# Reading a nanobody interface on an Alba-like domain

The target is a DNA/RNA-binding protein Alba-like domain-containing protein from Chlamydomonadales: MAEAAPRHPGRIQVSNKKPLFFYVSLGKRLLAEHGEIQLSALGYAVSTMVTVAELLKKDKLAVERKLTTSLEPYTDDGKARAVHKPKLEILLGKSDDFDKIMEEQAAAKAKEDK

The starting binder is a nanobody: QVQLVESGGGLVQPRGSLRLSCAASGFTRRIEASSWYRQAPGKEREMVSTILYSGSPINYSDSVKGRFTISRDNAKNTVYLHMNSLKPEDTAVYYCNASNPSGYPWGQGTQVTVSS

Co-folded model of the target and the binder:
């Protein structure tokens, strides 16, 4: 039997393909929907993910619940042996002030639109 | 309206240098992070580097690390990419992205061509 951990319903795989605030906005949406999110990143995307997590915490939208580090084997095309990349996962939950702050941010965005 | 305008692209010889600029205008909120991306013909767009409002770079792609430097001048609302030791594989359209809670608009791009 395969020993795969169940995927967190609010899992976000952070890469460097999308802008920083794409992940911030996705994080807010999934926090609202699930109450908790799991950010995951490899290699140089770890710094982007840490930044996303810190932005959510600075805005008092999220609280950190768990942080997991590991080294992940990675085989690049054309290489004879695997290299290892750092992996970071952060579990973030809704803050007590989440709903209030989301309402404030929505009101501010509405003013910017017109 | 929000606008990002890239400039400084062109044709350059291998091992040459180039400085790209990205001038931002029309933003009502502070730009929290700015990035350079590039897209070579037939390839997916890839991140090159990201810098925070504070002036702190948070990452460089492995392919440019040690050769490219991102910086910003907040008084001019401009982000720079200093490219050194250029290689033919750096040939791409370079795009500027600016990111804040209101959105993450893109520029139109500037072409960089490194002759082989």
């Amino acid at each position: 039997m395969a020993e795969a951990a169940p995927r967190h319903p609010g899992r976000i795989q952070v890469s460097n393909k999308k802008p920083l605030f794409f992940y911030v906005s996705l994080g807010k949406r999934l926090l609202a929907e699930h109450g908790e999110i799991q950010l995951s990143a490899l290699g140089y995307a770890v710094s982007t993910m840490v930044t996303v997590a810190e932005l959510l915490k600075k805005d008092k939208l999220a609280v950190e619940r768990k942080l997991t580090t590991s080294l992940e084997p990675y085989t690049d095309d054309g290489k004879a042996r695997a290299v290892h990349k750092p992996k970071l996962e952060i579990l973030l939950g809704k803050s007590d002030d989440f709903d209030k702050i989301m309402e404030e941010q929505a009101a501010a965005k509405a003013k910017e639109d017109k | 309206q929000v606008q990002l305008v890239e400039s400084g692209g062109g044709l350059v010889q291998p091992r040459g240098s180039l400085r790209l600029s990205c001038a931002a205008s029309g933003f009502t909120r502070r730009i929290e992070a700015s990035s350079w991306y590039r897209q070579a013909p037939g390839k997916e767009r890839e991140m090159v580097s990201t810098i925070l409002y504070s002036g702190s770079p948070i990452n460089y792609s492995d392919s440019v690390k040690g050769r490219f430097t991102i910086s910003r001048d907040n008084a001019k609302n401009t982000v720079y990419l200093h490219m050194n030791s250029l290689k033919p594989e750096d040939t791409a359209v370079y795009y500027c992205n600016a990111s804040n809670p209101s959105g993450y608009p893109w520029g139109q791009g500037t072409q960089v061509t490194v002759s082989s």

Numbering runs sequentially along each chain, without an antibody scheme. All structures and binding outcomes here are computed rather than measured.

The site includes a target loop, N16 to P19, leading into helical L20, F21 and F22. The binder's CDR3 lies against P19, F21 and F22, and its CDR2 meets target S47, T48 and T51. Binder E44 and R29 form salt bridges with target K17 and E112, respectively.

Each variant is built on the incumbent, the best design so far, and its mutations are kept only if it ranks higher.

## N59S and N100M

Benchmarked against the starting design, the N59S/N100M variant ranks far lower for predicted binding. In CDR2, N59 hydrogen-bonds to target S47 and T48, while N100 in CDR3 only grazes target F21. Neither replacement holds a steady contact, and the binder docks differently. Serine may be too short to do the amide's job.

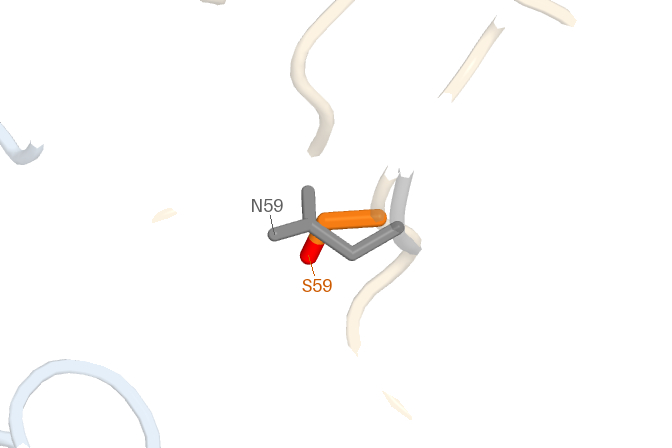
N59S, with the old binder laid onto the new pose and no target residue near enough to draw; close-ups show old side chains in gray, new ones in orange and target residues in blue. Each close-up shows one of several predicted models, with close polar atoms joined by dashes; the text goes by what most predictions agree on, which may be fewer bonds.

## L52F and Y104V

The L52F/Y104V variant's predicted affinity sinks far below the incumbent's. L52 in CDR2 brushes target T51, and Y104 in CDR3 covers target P19, F21 and F22. No reliable pose emerges, so we cannot tell whether the larger residue at 52 or the smaller one at 104 is responsible.

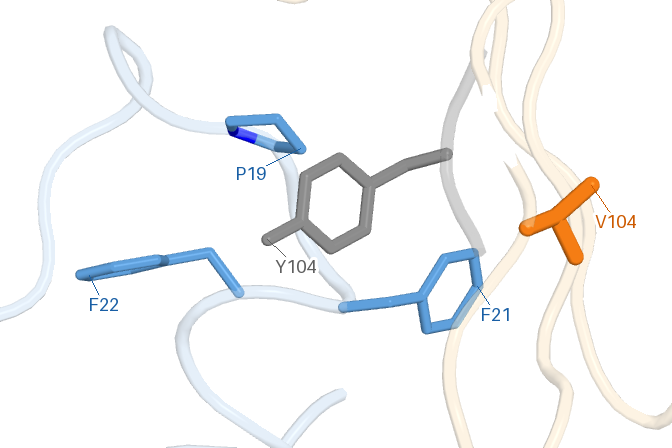
Y104V beside target P19, F21 and F22.

## S99A and Y104W

All told, the S99A/Y104W variant is predicted to bind more weakly. In CDR3, S99 packs against target F21 and hydrogen-bonds to its backbone; alanine has no hydroxyl and merely skims target L20 and L55. W104 keeps F21 but leaves P19 and F22. The pose shifts, and binder R29 gains a salt bridge to target D59, which apparently fails to compensate.

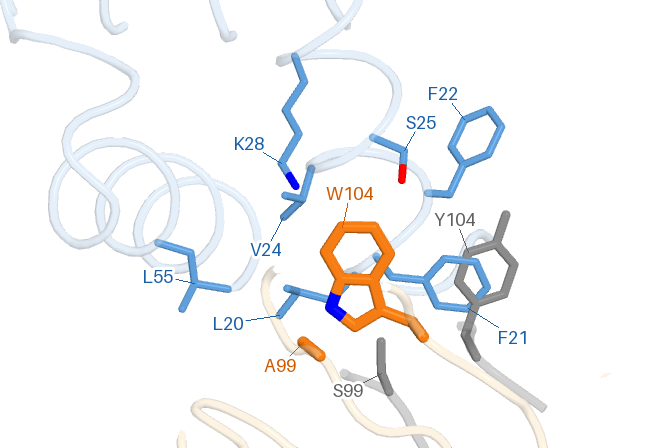
Y104W and S99A near target L20, F21, F22 and L55.

## A33L and S102R

Assuming the binder acquires A33L and S102R, the complex is expected to be much less stable. A33 in CDR1 sits against target L20, and S102 in CDR3 hydrogen-bonds to target E112. Arginine could in principle pair with that glutamate, but the placement is too uncertain to read. Crowding by either larger side chain is possible.

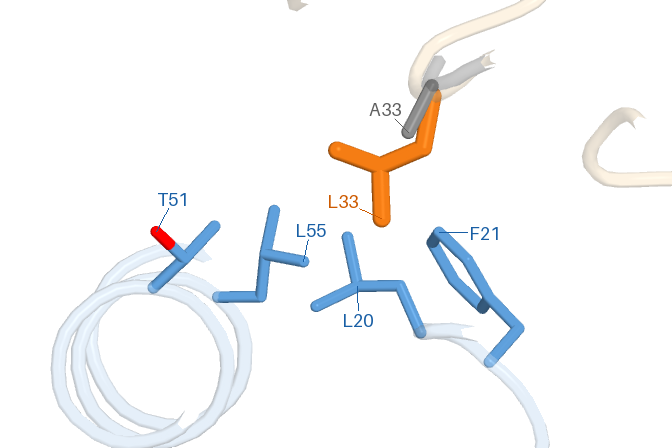
A33L laid onto the earlier pose, near target L20, F21, T51 and L55.

## R30I and L52F

Versus the incumbent, R30I with L52F binds far worse in the prediction. R30 in CDR1 lies near target K58, so isoleucine should remove a repulsion between positive charges. Yet, as before with phenylalanine at 52, no dependable pose appears. Suspicion falls on L52F, though it is never tested alone.

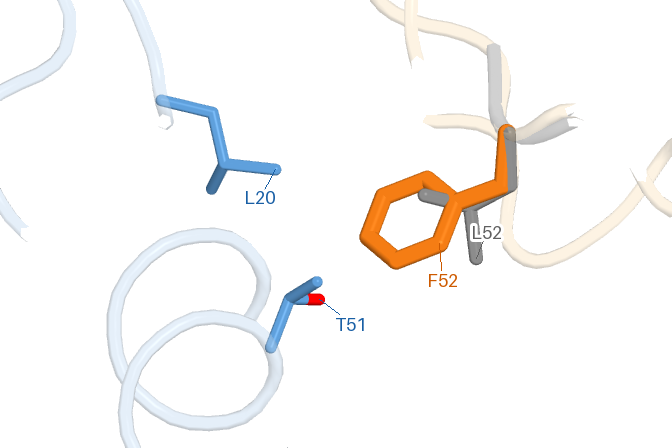
L52F laid onto the earlier pose, beside target L20 and T51.

## N59Y and Y104I

Should N59Y and Y104I be made, predicted recognition of the target deteriorates sharply. Y59 rests on target S47 without asparagine's hydrogen bonds, and I104 finds no lasting contact. As the pose shifts, binder Y37 and S99 lose their hydrogen bonds to the target backbone, so the disruption spreads beyond the mutated positions.

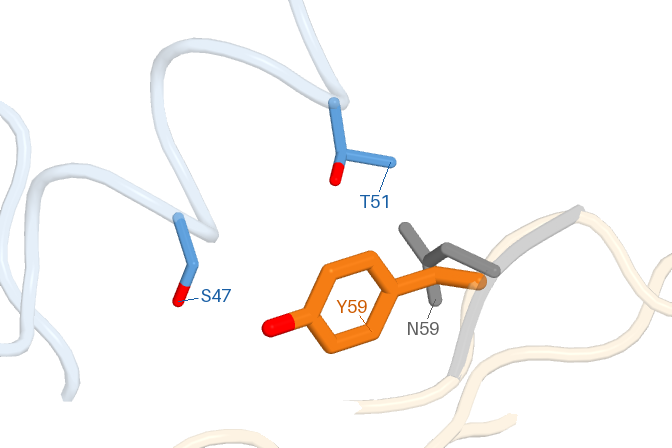
N59Y near target S47 and T51, with the old binder laid onto the new pose.

## N59G and Y104F

Benchmarked against the incumbent, the N59G/Y104F variant ranks lower for predicted binding. F104 still covers target P19, F21 and F22, so that packing does not need tyrosine's hydroxyl. Glycine has no side chain to reach target S47 and T48, and the binder adopts another pose. The lost hydrogen bonds are the likelier cause.

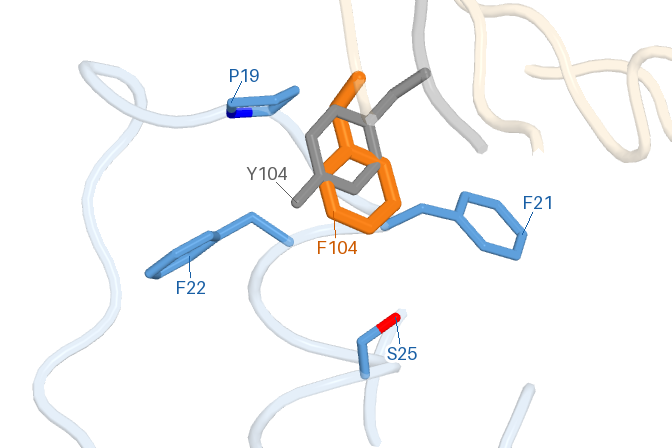
Y104F beside target P19, F21, F22 and S25.

## S99A and Y104S

The S99A/Y104S variant's predicted affinity falls below the incumbent's. A99 gives up the hydrogen bond to target F21 and settles against L20, while small, polar S104 leaves the hydrophobic patch. The shifted pose gives binder E32 a salt bridge with target K58, seemingly too little to repay those losses.

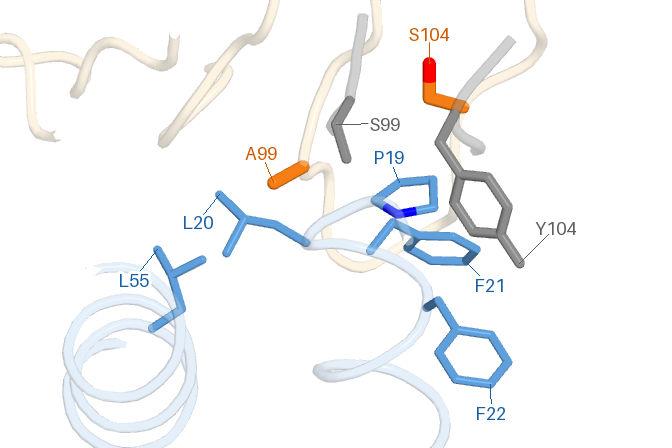
S99A and Y104S near target P19, L20, F21, F22 and L55.

## L52M and N97Y

All told, the L52M/N97Y variant is expected to bind much more weakly. N97 in CDR3 packs against target P19, where a tyrosine ring may lack room. Methionine changes the shape of the side chain next to target T51. Without a trustworthy pose, either explanation remains conjecture.

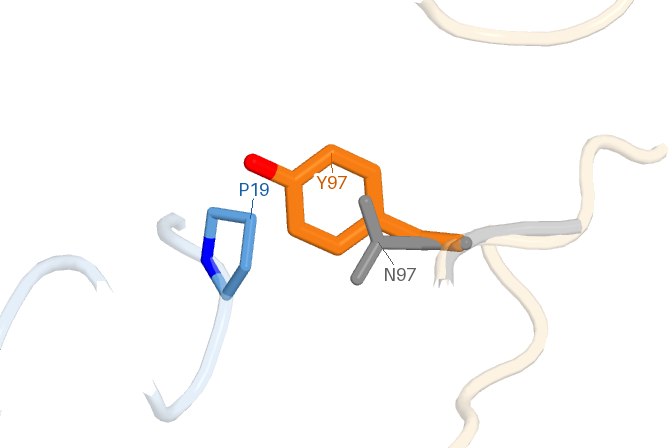
N97Y laid onto the earlier pose, beside target P19.

## N59L and Y104F

Assuming the binder takes N59L and Y104F, the modelled complex is far less stable. F104 again preserves the packing on target P19, F21 and F22. Leucine is about asparagine's size, but its side chain cannot hydrogen-bond and only grazes target L20 and T51. The pose shifts, and binder I58 loses its backbone bond to target S47. Position 59 seems to need polarity as well as reach.

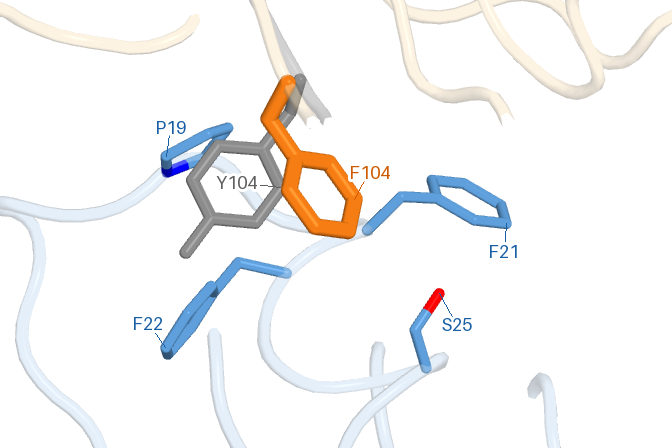
Y104F near target P19, F21, F22 and S25, with the old binder laid onto the new pose.

## E32M and N97M

Versus the incumbent, E32M with N97M is predicted to bind far worse. E32 in CDR1 leans on target F21, and N97 on target P19. Methionine might seem to suit both nonpolar partners, but no credible pose results, and the old contacts do not explain why.

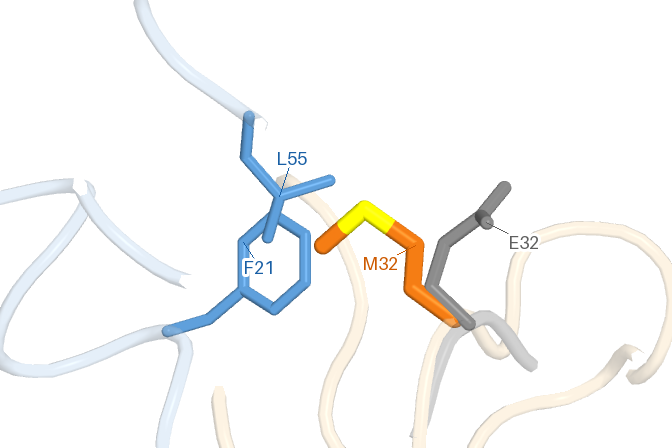
E32M laid onto the earlier pose, near target F21 and L55.

## L52Q and I58Y

Should L52Q and I58Y be made, modelled recognition declines steeply. I58 in CDR2 packs on target T51 and bonds through its backbone to S47. In a different pose, Y58 meets target L55 instead, and Q52 moves from T51 to F21. Compact aliphatic side chains may fit around T51 better.

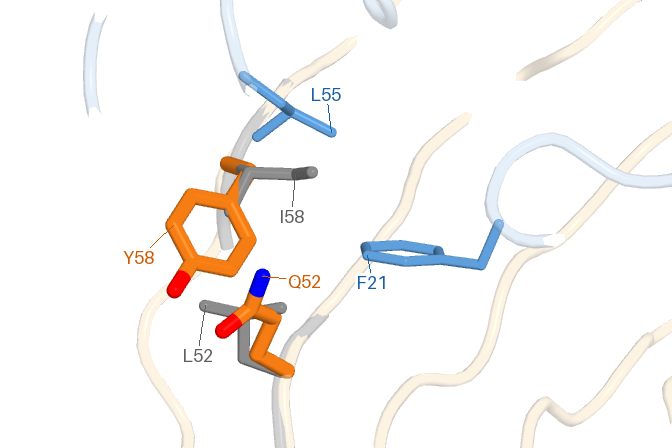
I58Y and L52Q near target F21 and L55, with the old binder laid onto the new pose.

## N97R and Y104K

Benchmarked against the incumbent, the N97R/Y104K variant ranks far lower for predicted binding. Both original residues pack on target P19, and no reliable pose survives their replacement. Two positive charges plausibly sit badly on a nonpolar patch beside target K17 and K18.

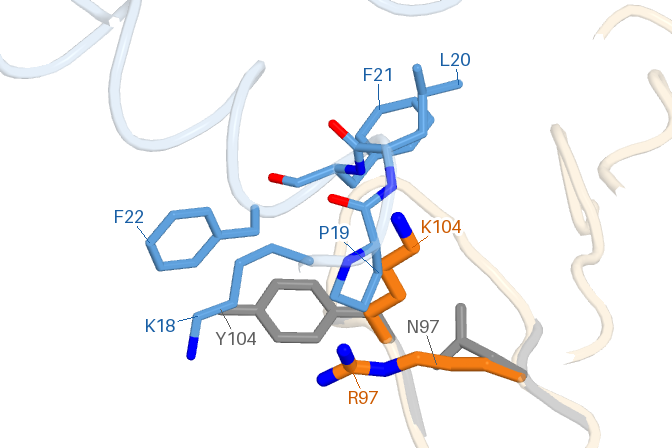
Y104K and N97R laid onto the earlier pose, near target K18 through F22.

## T28R and P101Q

The T28R/P101Q variant's predicted affinity rises above the incumbent's. In CDR1, R28 packs against target E112, which threonine only brushed. In CDR3, Q101 retains proline's contact with target F21 and adds hydrogen bonds to target K28 and D59; an amide can accept from the lysine and donate to the aspartate. Binder R30 also leaves target K58, although I58 loses its packing on target T51. Either mutation may supply the gain, and both enter the new incumbent.

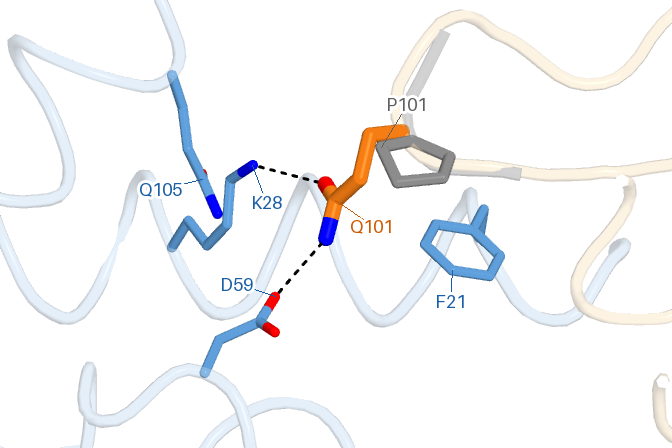
P101Q among target F21, K28, D59 and Q105.

## L52G and N100H

All told, the L52G/N100H variant is predicted to bind much more weakly than the new incumbent. L52 lightly touches target L20 and T51, and N100 target F21. Both replacements lose steady contact, and the binder docks differently. Such marginal residues may matter by shaping the binder's own loops.

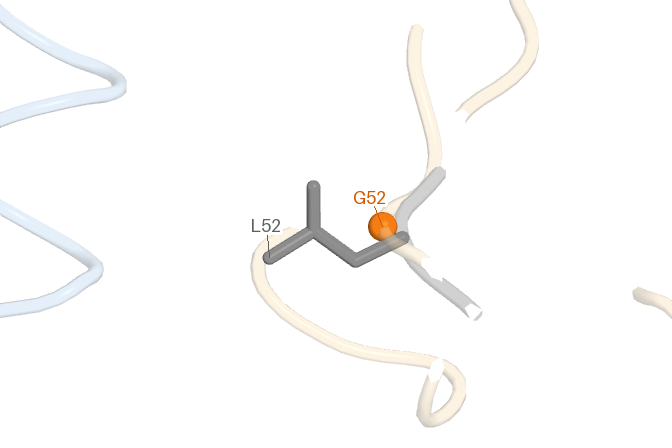
L52G, with the old binder laid onto the new pose and no target residue near enough to draw.

## L52I and N100G

Assuming the binder acquires L52I and N100G, the complex is expected to be far less stable, and its pose is unresolved. Isoleucine only moves leucine's branch point, while glycine may loosen CDR3. The faint original contacts with target L20, T51 and F21 do not account for so large a drop.

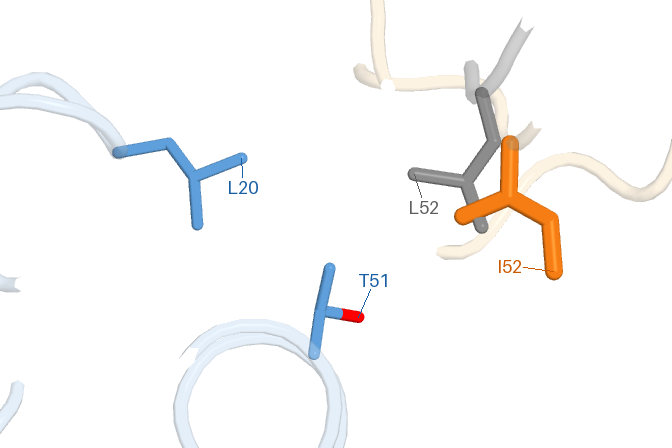
L52I beside target L20 and T51.

## S99Q and Y104I

Versus the incumbent, S99Q with Y104I binds better in the prediction. Here S99 only packs on target F21. The longer Q99 packs on both P19 and F21 and hydrogen-bonds to the target backbone at L20 and F21, while I104 keeps tyrosine's partners, P19, F21 and F22. Binder N59 lets go of target S47, and binder N97 of target P19.

Y104I also appeared in a much weaker variant with N59Y, so its effect probably depends on the surrounding residues. The Q99 bonds are a plausible, though unisolated, source of the gain. Both mutations carry forward.

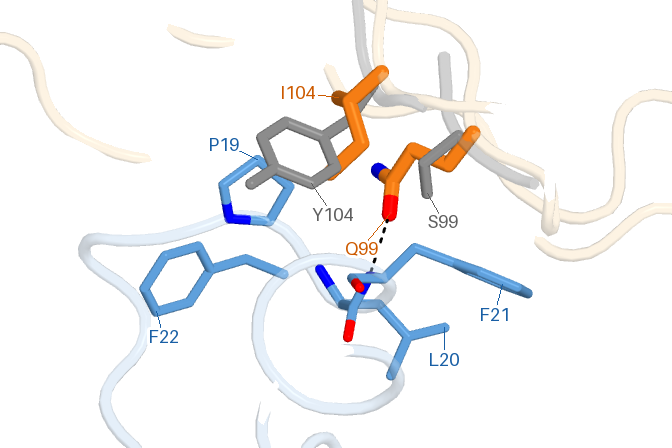
Y104I and S99Q against target P19, L20, F21 and F22.

## R29G and I104R

Should R29G and I104R be made, predicted recognition deteriorates severely, leaving no dependable pose. Glycine in CDR1 removes R29's salt bridge and packing with target E112. Arginine at 104 puts a charge where isoleucine covered target P19, F21 and F22. Either could be costly.

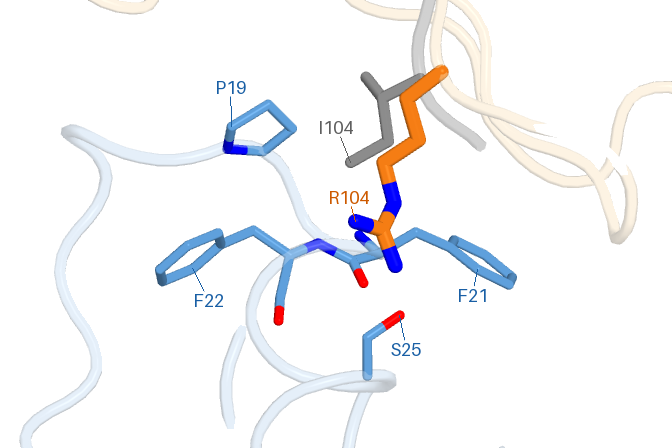
I104R laid onto the earlier pose, near target P19, F21, F22 and S25.

## R28Y and Q101W

Benchmarked against the incumbent, the R28Y/Q101W variant ranks about equally for predicted binding. Y28 packs on target E112 as arginine did. W101 trades the hydrogen bonds to target K28 and D59 for broad packing on target F21, V24, K28, L55, L56, D59, L61 and Q105. The added burial may roughly balance the lost bonds. The incumbent stays.

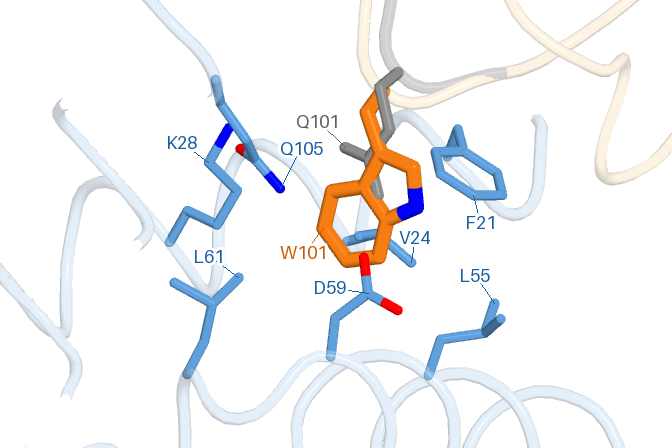
Q101W among target F21, V24, K28, L55, D59, L61 and Q105.

## What the target asks of a binder

The best design carries T28R, S99Q, P101Q and Y104I, and is predicted to bind better than the start, with a confidently modelled interface: QVQLVESGGGLVQPRGSLRLSCAASGFRRRIEASSWYRQAPGKEREMVSTILYSGSPINYSDSVKGRFTISRDNAKNTVYLHMNSLKPEDTAVYYCNAQNQSGIPWGQGTQVTVSS

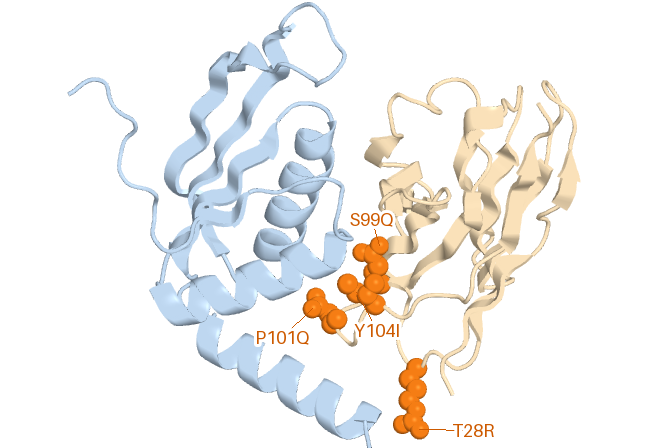
The whole final complex, with the target in pale blue, the binder in pale orange and side chains that differ from the start as orange spheres.

The predictions favor nonpolar cover for target P19, F21 and F22, supplied by binder I104, alongside an amide at 99 that reaches the target backbone at L20 and F21. At binder 101, glutamine bonding to target K28 and D59 and tryptophan packing more widely fare similarly in the pairings tried.

Around this center, the favored design holds target E112 with R28, R29 and S102, and target T48 with the amide of N59. Binder L52 and I58 pack on target T51. From the framework, Y37 bonds to the target backbone at N16 to K18, E44 pairs with target K17, and D62 and K65 meet target Y44.

The predictions discourage positive charge or serine at binder 104, alanine at 99, and the replacements tried for L52, N59, N97 and N100. Because every variant changes two residues, these cautions rest on recurring patterns rather than isolated effects.